# A helical minibinder against a HIRAN domain-containing protein

The starting design is a 71-residue, three-helix minibinder that sits against the strands and loops of a HIRAN domain-containing protein from a Gemmatimonadota bacterium.

Target sequence, possibly one domain of the protein: MTASWPYTFPSRAAEQLLGAPREVRIPRNGDRDLWFKGWCLGHAEGRKGPAAATSGVDVDIYLTVGKRLVAHVCQWSLRDGAGLAEDHRVAALESPSQTISWLKQDNAGRLGYLAKRAWVQACATWPGLRSEAVERVE

Starting design: GVDLSEFTPEERAIIEEYLKEPAPNIKAILRDVKAEKKEKVKESGLSTEEKAEELKKLEKKLKKLRKQLSQ

In silico complex, binder last:
């Protein structure tokens, strides 16, 4: 088995579940924007820091029309005089296993709370992600 | 029927576009509305405290919307 992402998710089925695919543009610090057409499969957000709620993290997982996964982590904060600062980490990934591995890099090799929530939502949207994320050993 | 009365015209425009679909993607709605608000806040002359309050108010409105759409 050369690929862990064999899927026959037809475009019409995706459109009935998620609507029409939409253009998505994601900034990258110090790099060109990532641009694709697809669907958001999962979204989780949380606040960081003290009760002032001046910073937070957004995690999104997408499926592209080219059947790639895109994971996006945005850490943001409000700063006096600087406005809203955002740090975007984004990658296009070939498999659910690669997507989980990429998300773990933000949390010392473990899947953080928000990434887990976004992943659970993505699996609820498309249960096949869950079965493709499991390593099978023969 | 969803109640969009608490949303600004810009926020409503984004939400209503998604509501044209038979099964609106609530995850995409939350993401896009928040992204739009972040851009507006970034461009505003508001203080840091005022910006934080705007984002907090939006999060409350989106939580209510999520409940309405999950019925």
């Amino acid at each position: 088995m050369t690929a862990s992402w064999p899927y026959t998710f037809p475009s019409r089925a995706a459109e009935q579940l998620l609507g029409a695919p939409r253009e998505v543009r994601i900034p990258r610090n110090g790099d060109r924007d990532l641009w694709f057409k697809g669907w958001c499969l999962g979204h989780a957000e949380g606040r960081k820091g003290p009760a002032a709620a001046t910073s937070g993290v957004d995690v999104d997982i997408y499926l592209t029309v080219g059947k790639r996964l895109v994971a996006h982590v945005c850490q943001w904060s409000l700063r006096d005089g600087a406005g809203l600062a955002e740090d975007h980490r984004v990658a296009a990934l070939e498999s659910p296993s690669q997507t989980i591995s990429w998300l773990k890099q933000d949390n010392a090799g473990r899947l953080g709370y928000l990434a887990k929530r976004a992943w659970v939502q993505a699996c609820a949207t498309w249960p096949g992600l869950r079965s493709e994320a499991v390593e099978r050993v023969e | 029927g969803v109640d969009l009365s608490e949303f600004t015209p810009e926020e409503r425009a984004i939400i209503e576009e998604y509501l044209k679909e038979p099964a609106p993607n609530i995850k995409a709605i939350l993401r896009d509305v928040k992204a739009e608000k972040k851009e507006k806040v970034k461009e505003s002359g508001l203080s840091t405290e005022e910006k934080a309050e705007e984002l907090k108010k939006l999060e409350k409105k989106l939580k209510k919307l999520r409940k309405q759409l999950s019925q």

Helix 2 supplies much of the interface. Its K27, L30 and R31 lie around target G42 and H43, while its K34, K38 and K42 face an acidic patch formed by target E45, D58 and E86. Just before this helix, binder N25 hydrogen-bonds to the backbone of target C40. Helix 3 rests on target W76 and L78.

Every structure and verdict here comes from computed predictions of the interface, and none from a binding measurement. Each design is made from, and compared with, the best so far, called the incumbent. Mutations always refer to the binder.

## The loop before helix 2 and the helical faces

Q: What happens when E21Q removes a negative charge from the loop?

A: The design is predicted to bind more weakly. Binder E21 only grazes target G19, A20 and R22, yet with glutamine the binder has no reliable placement. A lost attraction to target R22 is possible, though such light contacts do not establish a cause.

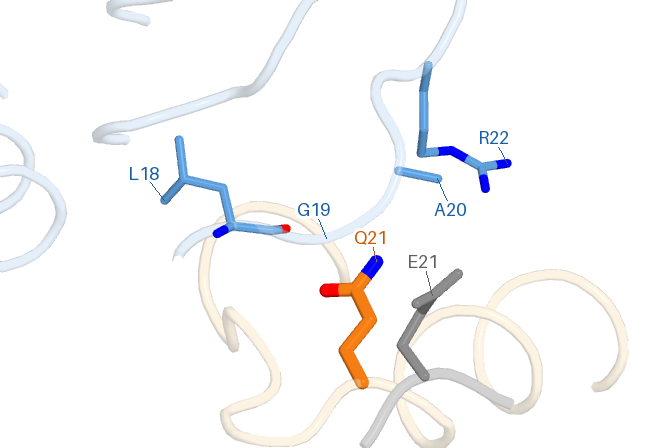
E21Q is shown with the old side chain in gray, the new one in orange, and target L18, G19, A20 and R22 in blue. The close-ups each come from a single predicted structure, whose polar contacts are dashed; the description keeps to bonds found in a majority of the models.

Q: What does N25S, a smaller polar residue in the same loop, do?

A: It is expected to reduce affinity greatly. Binder N25 hydrogen-bonds to the backbone of target C40, and the serine design yields no convincing complex. Serine can also form hydrogen bonds, but may be too short to make this one.

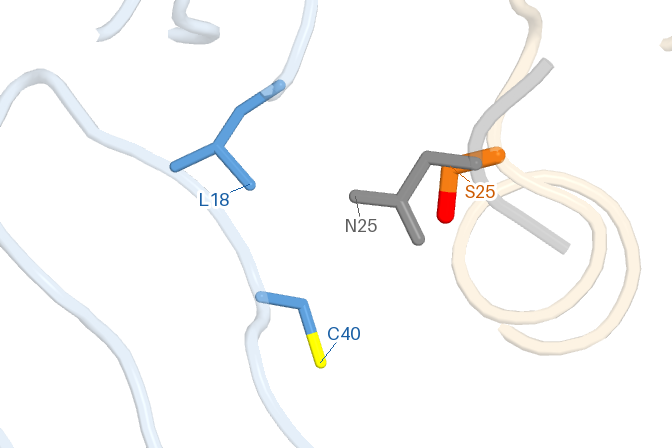
N25S is shown beside target L18 and C40.

Q: How does R66N, near the end of helix 3, fare?

A: This design is predicted to bind more tightly, and it becomes the incumbent. Binder R66 merely brushes target Q121, and asparagine makes no lasting contact with the target, so the contacts leave the gain unexplained.

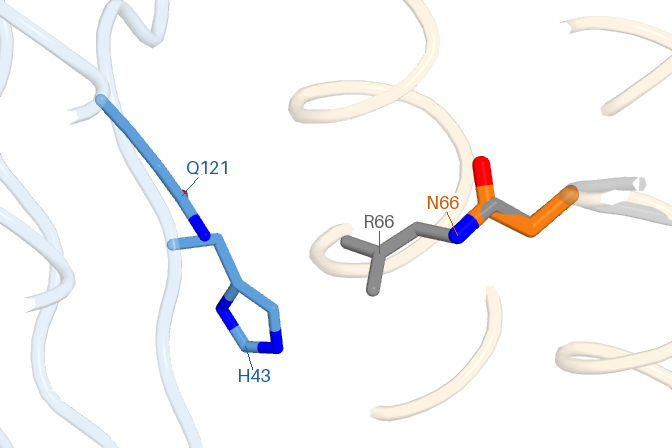
R66N is shown with target H43 and Q121.

Q: What follows from combining K34A in helix 2 with A52N in helix 3?

A: The pair is expected to reduce affinity sharply. Binder K34 forms salt bridges with target E45 and D58, while binder A52 lies at the edge of target A53, T54 and L78. The mutant cannot be placed with confidence. Alanine cannot pair with those acids, but neither mutation is tested alone, so the blame cannot be divided.

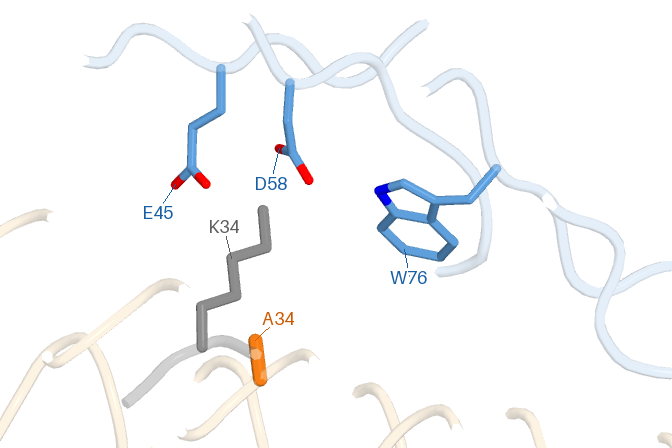
K34A is shown with target E45, D58 and W76.

Q: And N25F together with R31N?

A: The design is predicted to bind far more weakly, with no dependable bound arrangement. Phenylalanine lacks the amide that binder N25 offers target C40, and asparagine is much shorter than binder R31, which lies against target H43 and hydrogen-bonds to target Y62. Either change could contribute.

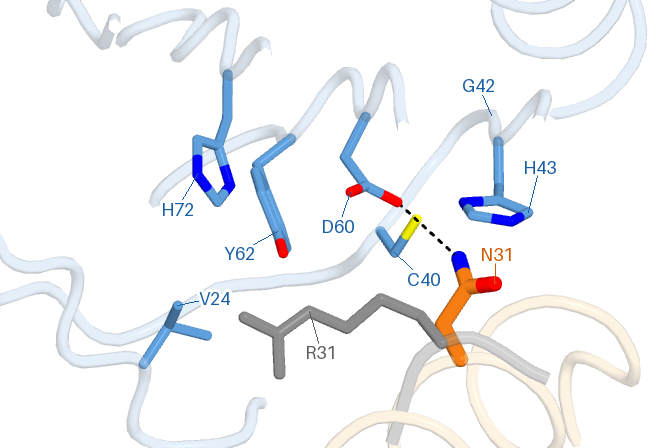
R31N is shown among target C40, H43, D60 and Y62.

Q: N25D keeps the shape of asparagine and adds a charge. What is the result?

A: A large reduction in affinity is expected, and again no clear complex emerges. Aspartate normally cannot donate a hydrogen bond from its side chain. Taken with serine and phenylalanine, this suggests that the backbone of target C40 calls for a donor with asparagine's reach.

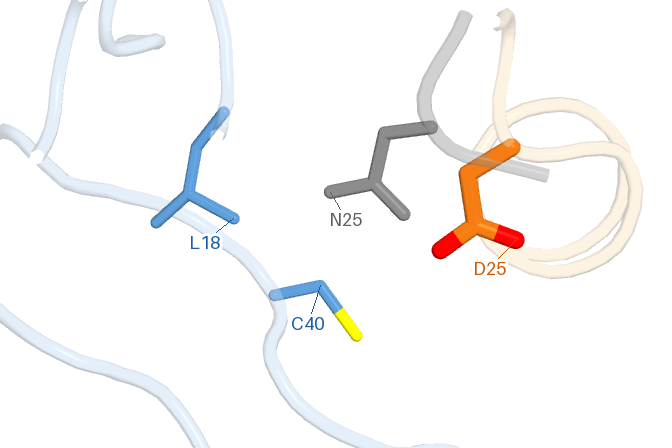
N25D is shown next to target L18 and C40.

Q: What does a larger hydrophobic residue, A52L, do on helix 3?

A: The design is predicted to bind much more weakly. Leucine rests against target L78, which alanine only skims. Meanwhile binder T48 loses a hydrogen bond to target D80 and gains one to the backbone of target R79. The added bulk may shift how the helix meets this loop.

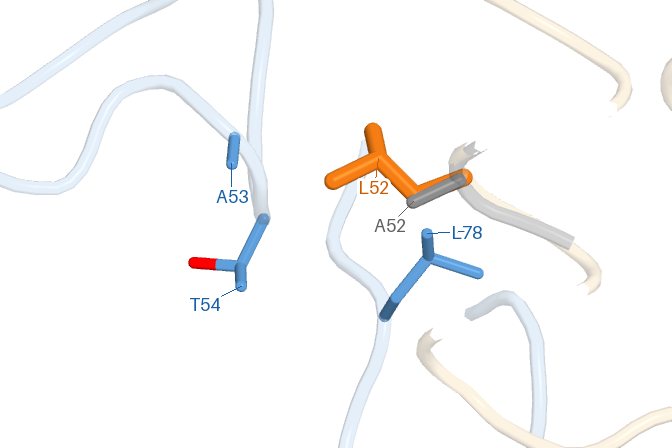
A52L is shown with target A53, T54 and L78.

## The starts of helices 2 and 3

Q: How does K27N, a short amide in place of a long cation, compare?

A: It is expected to enhance affinity, and it joins R66N in the incumbent. In the previous incumbent, binder K27 lies against target G42 and Q121. Asparagine nestles against target L41 and G42, hydrogen-bonding to the L41 backbone and to target T125. A compact amide seems well suited to this exposed backbone, and the gain comes even though binder K42 loses its salt bridge with target E86.

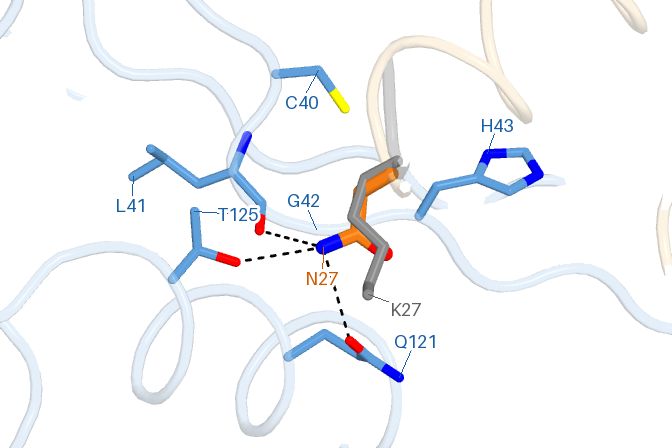
K27N is shown among target L41, G42, Q121 and T125.

Q: Does K51I, a branched hydrophobic residue for a lysine, make a difference?

A: Predicted affinity is essentially unchanged, so the incumbent stays. Both side chains lean on target L78, and isoleucine also reaches target G83. Among other shifts, binder K42 regains its bridge to target E86, while binder L55 leaves target L78. A hydrocarbon surface, which lysine's stem also provides, may be enough here.

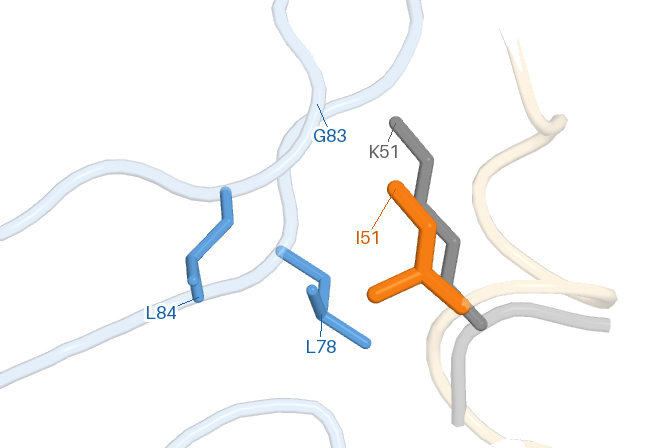
K51I is shown with target L78, G83 and L84.

Q: What about S47Y, in the loop leading into helix 3?

A: The design is predicted to bind far more weakly. Binder S47 has no persistent partner on the target. Tyrosine settles on target L78, and binder L55 loses its contact there. The ring may displace existing packing, or serine may help the binder start its helix.

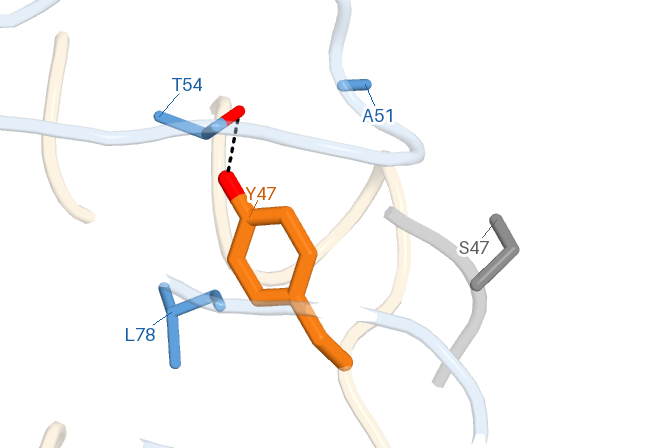
S47Y is shown near target A51, T54 and L78, with the old binder overlaid on the new pose.

## The strand surface and its bordering loops

Q: E59D keeps the charge and shortens the side chain by one carbon. How does it do?

A: It is expected to reduce affinity. Both acids form a salt bridge with target R47 and sit near the like charge of target E45. The unchanged partners offer no explanation, although glutamate's length might allow better geometry.

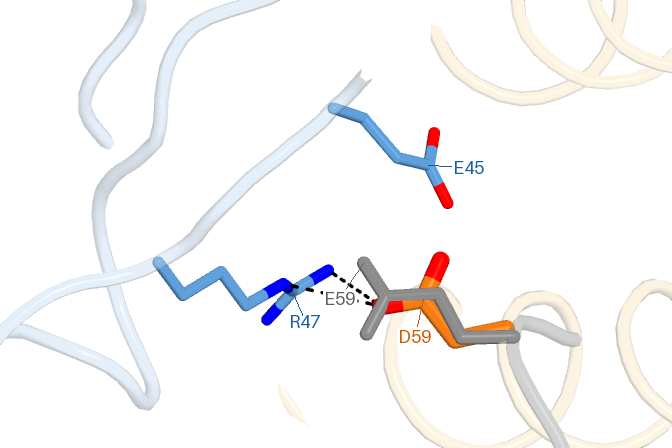
E59D is shown with target E45 and R47.

Q: What does R31N do by itself?

A: The design is predicted to bind much more weakly. Binder R31 lies against target C40 and H43 and hydrogen-bonds to target Y62. Asparagine keeps the C40 and Y62 contacts and adds a hydrogen bond to target D60, but gives up H43. Elsewhere, binder Y18 and K42 gain polar contacts, while binder L55 loses target L78. Arginine's length or charge appears to matter more than the added bonds.

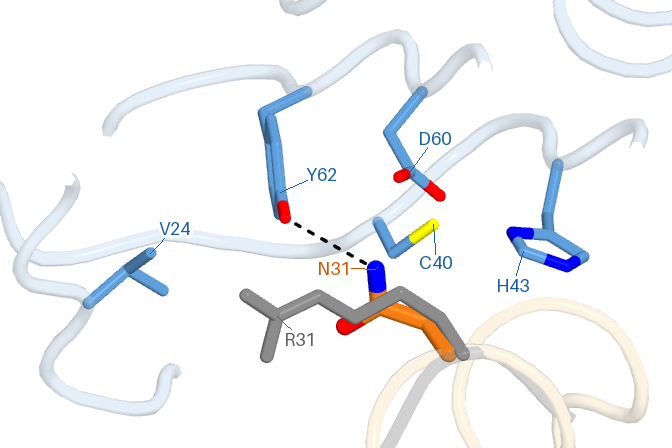
R31N is shown with target V24, C40, H43, D60 and Y62.

Q: Where does A52W, with its broad aromatic ring, leave the design?

A: It is expected to reduce affinity greatly. Alanine scarcely meets the target, whereas tryptophan spreads over target R47, T54, W76 and L78. Binder K42 recovers its bridge to target E86, but binder L55 comes off target L78. As with leucine, more contact accompanies a poorer prediction, suggesting that helix 3 seats best with a small residue here.

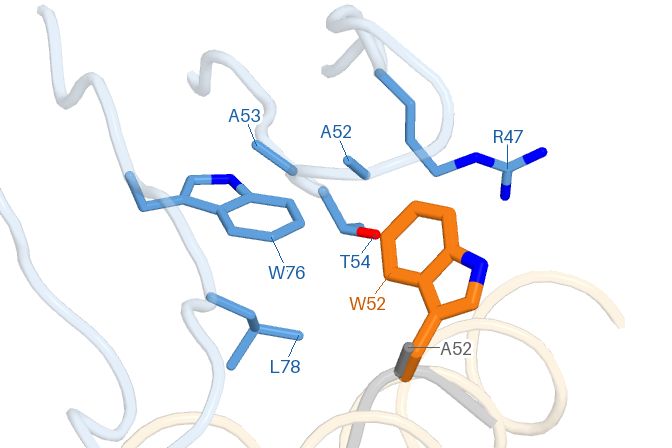
A52W is shown among target R47, T54, W76 and L78.

## Along helix 2

Q: What happens when R31D and K38M are made together?

A: The design is predicted to bind far more weakly, and its position on the target becomes uncertain. Aspartate replaces the arginine that meets target C40, H43 and Y62. Methionine could mimic the way binder K38 lies on target W76 and L84, but not its salt bridges with target D58 and E86. Losing positive charge opposite an acidic surface is a plausible cause, with each mutation's share unknown.

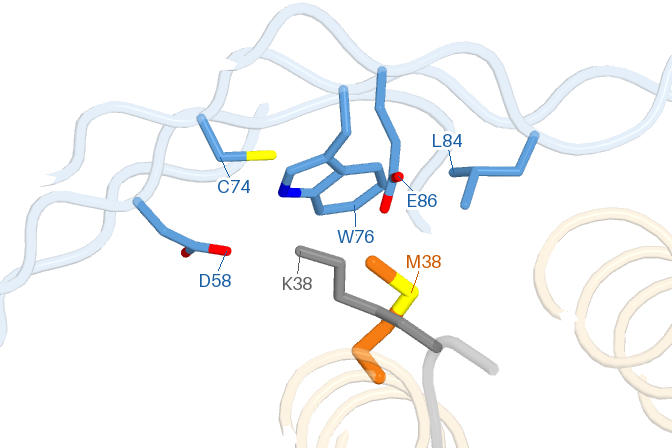
K38M is shown with target D58, W76, L84 and E86.

Q: How does N27T, one small polar residue for another, turn out?

A: It is expected to reduce affinity. Threonine touches target G42, H43 and Q121 but lacks asparagine's hydrogen bonds to target T125 and the backbone of target L41. Although binder T48 gains contacts with target T54 and D80, these apparently do not make up for the amide.

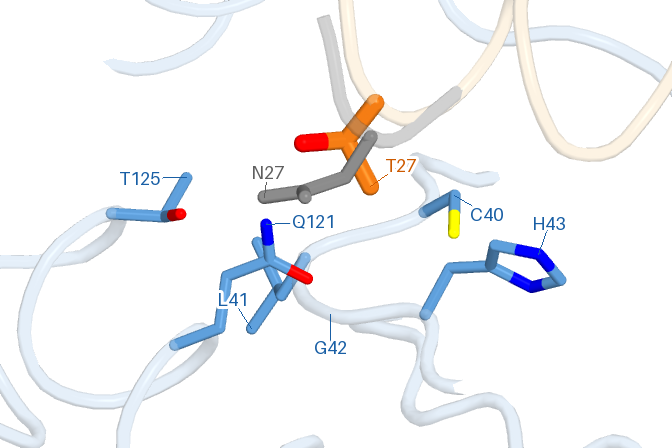
N27T is shown among target L41, G42, H43, Q121 and T125.

Q: What does K38Y do, placing an aromatic ring near target W76?

A: The design is predicted to bind much more weakly, and no trustworthy complex results. Tyrosine has hydrophobic surface to offer target W76 and L84, but lacks the charge and flexibility that probably let lysine bridge to target D58 and E86.

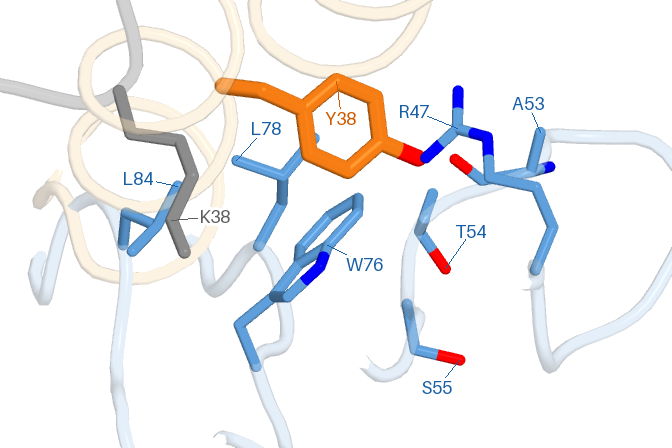
K38Y is shown near target W76, L78 and L84, with the variant overlaid on the earlier design's pose.

Q: And reversing the charge with K38E?

A: This too is expected to reduce affinity sharply, leaving the binder without a well-defined placement. Glutamate would face target D58 and E86, lysine's partners, with a like charge. Every replacement tried at this position removes the cation, which points to charge as the shared problem.

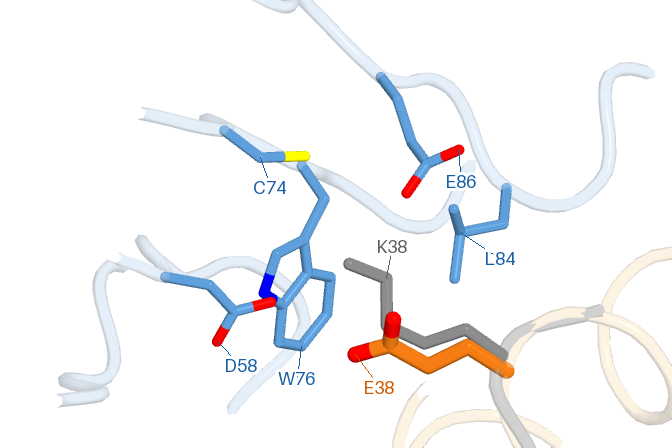
K38E is shown near target D58, W76 and E86, with the variant overlaid on the earlier design's pose.

Q: What comes of pairing A28G with V41I, one residue smaller and one larger?

A: The design is predicted to bind more tightly, and both mutations enter the incumbent. Binder position 28 only brushes target C40 before and after, and position 41 trades a faint contact with target L84 for one with target L78. Elsewhere, binder E21 gains a hydrogen bond to the backbone of target A20, binder N27 meets target C40, and binder R31 shifts its packing from target H43 to Y62. A subtle reseating may explain the gain, but neither mutation can be credited alone.

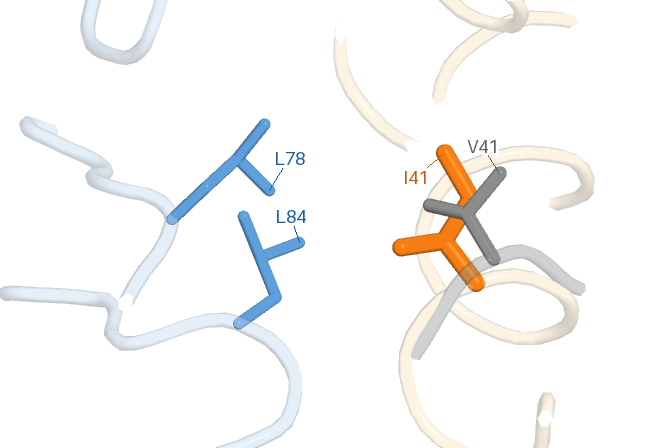
V41I is shown beside target L78 and L84.

## The whole interface

The best design overall carries K27N, A28G, V41I and R66N. It is predicted to bind far more tightly than the starting design, and its interface is modelled with confidence.

Final design: GVDLSEFTPEERAIIEEYLKEPAPNINGILRDVKAEKKEKIKESGLSTEEKAEELKKLEKKLKKLNKQLSQ

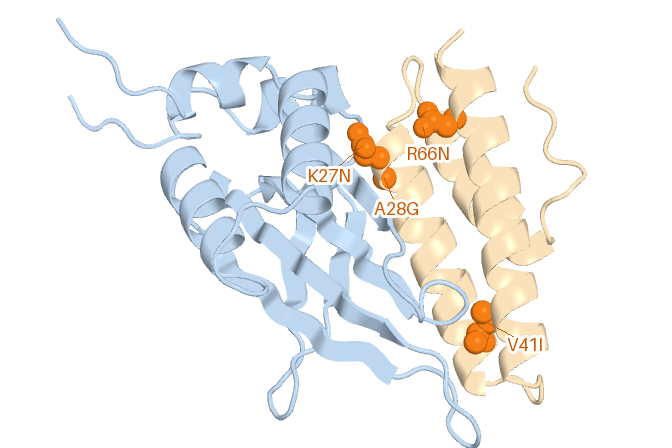
The final complex is shown with the target in pale blue, the binder in pale orange, and side chains that differ from the start as orange spheres.

The predictions favor asparagine at binder positions 25 and 27, where amides hydrogen-bond to the target backbone from C40 to H43, with binder N27 also reaching target T125. Further along helix 2, they favor long, positive side chains: binder R31 against target D60 and Y62, and binder K38 bridging target D58 and E86 while lying on target W76 and L84. Binder K34 appears to serve target E45 and D58 similarly, though it is tested only in a pair.

On helix 3, binder T48, K51 and L55 cover target L78, and position 51 accepts isoleucine as well as lysine. Glutamate is preferred to aspartate at binder position 59, opposite target R47. Binder N66, and G28 with I41, are favored despite little direct contact.

The predictions disfavor replacing the asparagines at binder positions 25 and 27, neutralizing binder E21, removing the positive charge at binder position 31 or 38, and adding bulk at binder position 47 or 52, where extra contact with the target comes with much weaker predicted binding.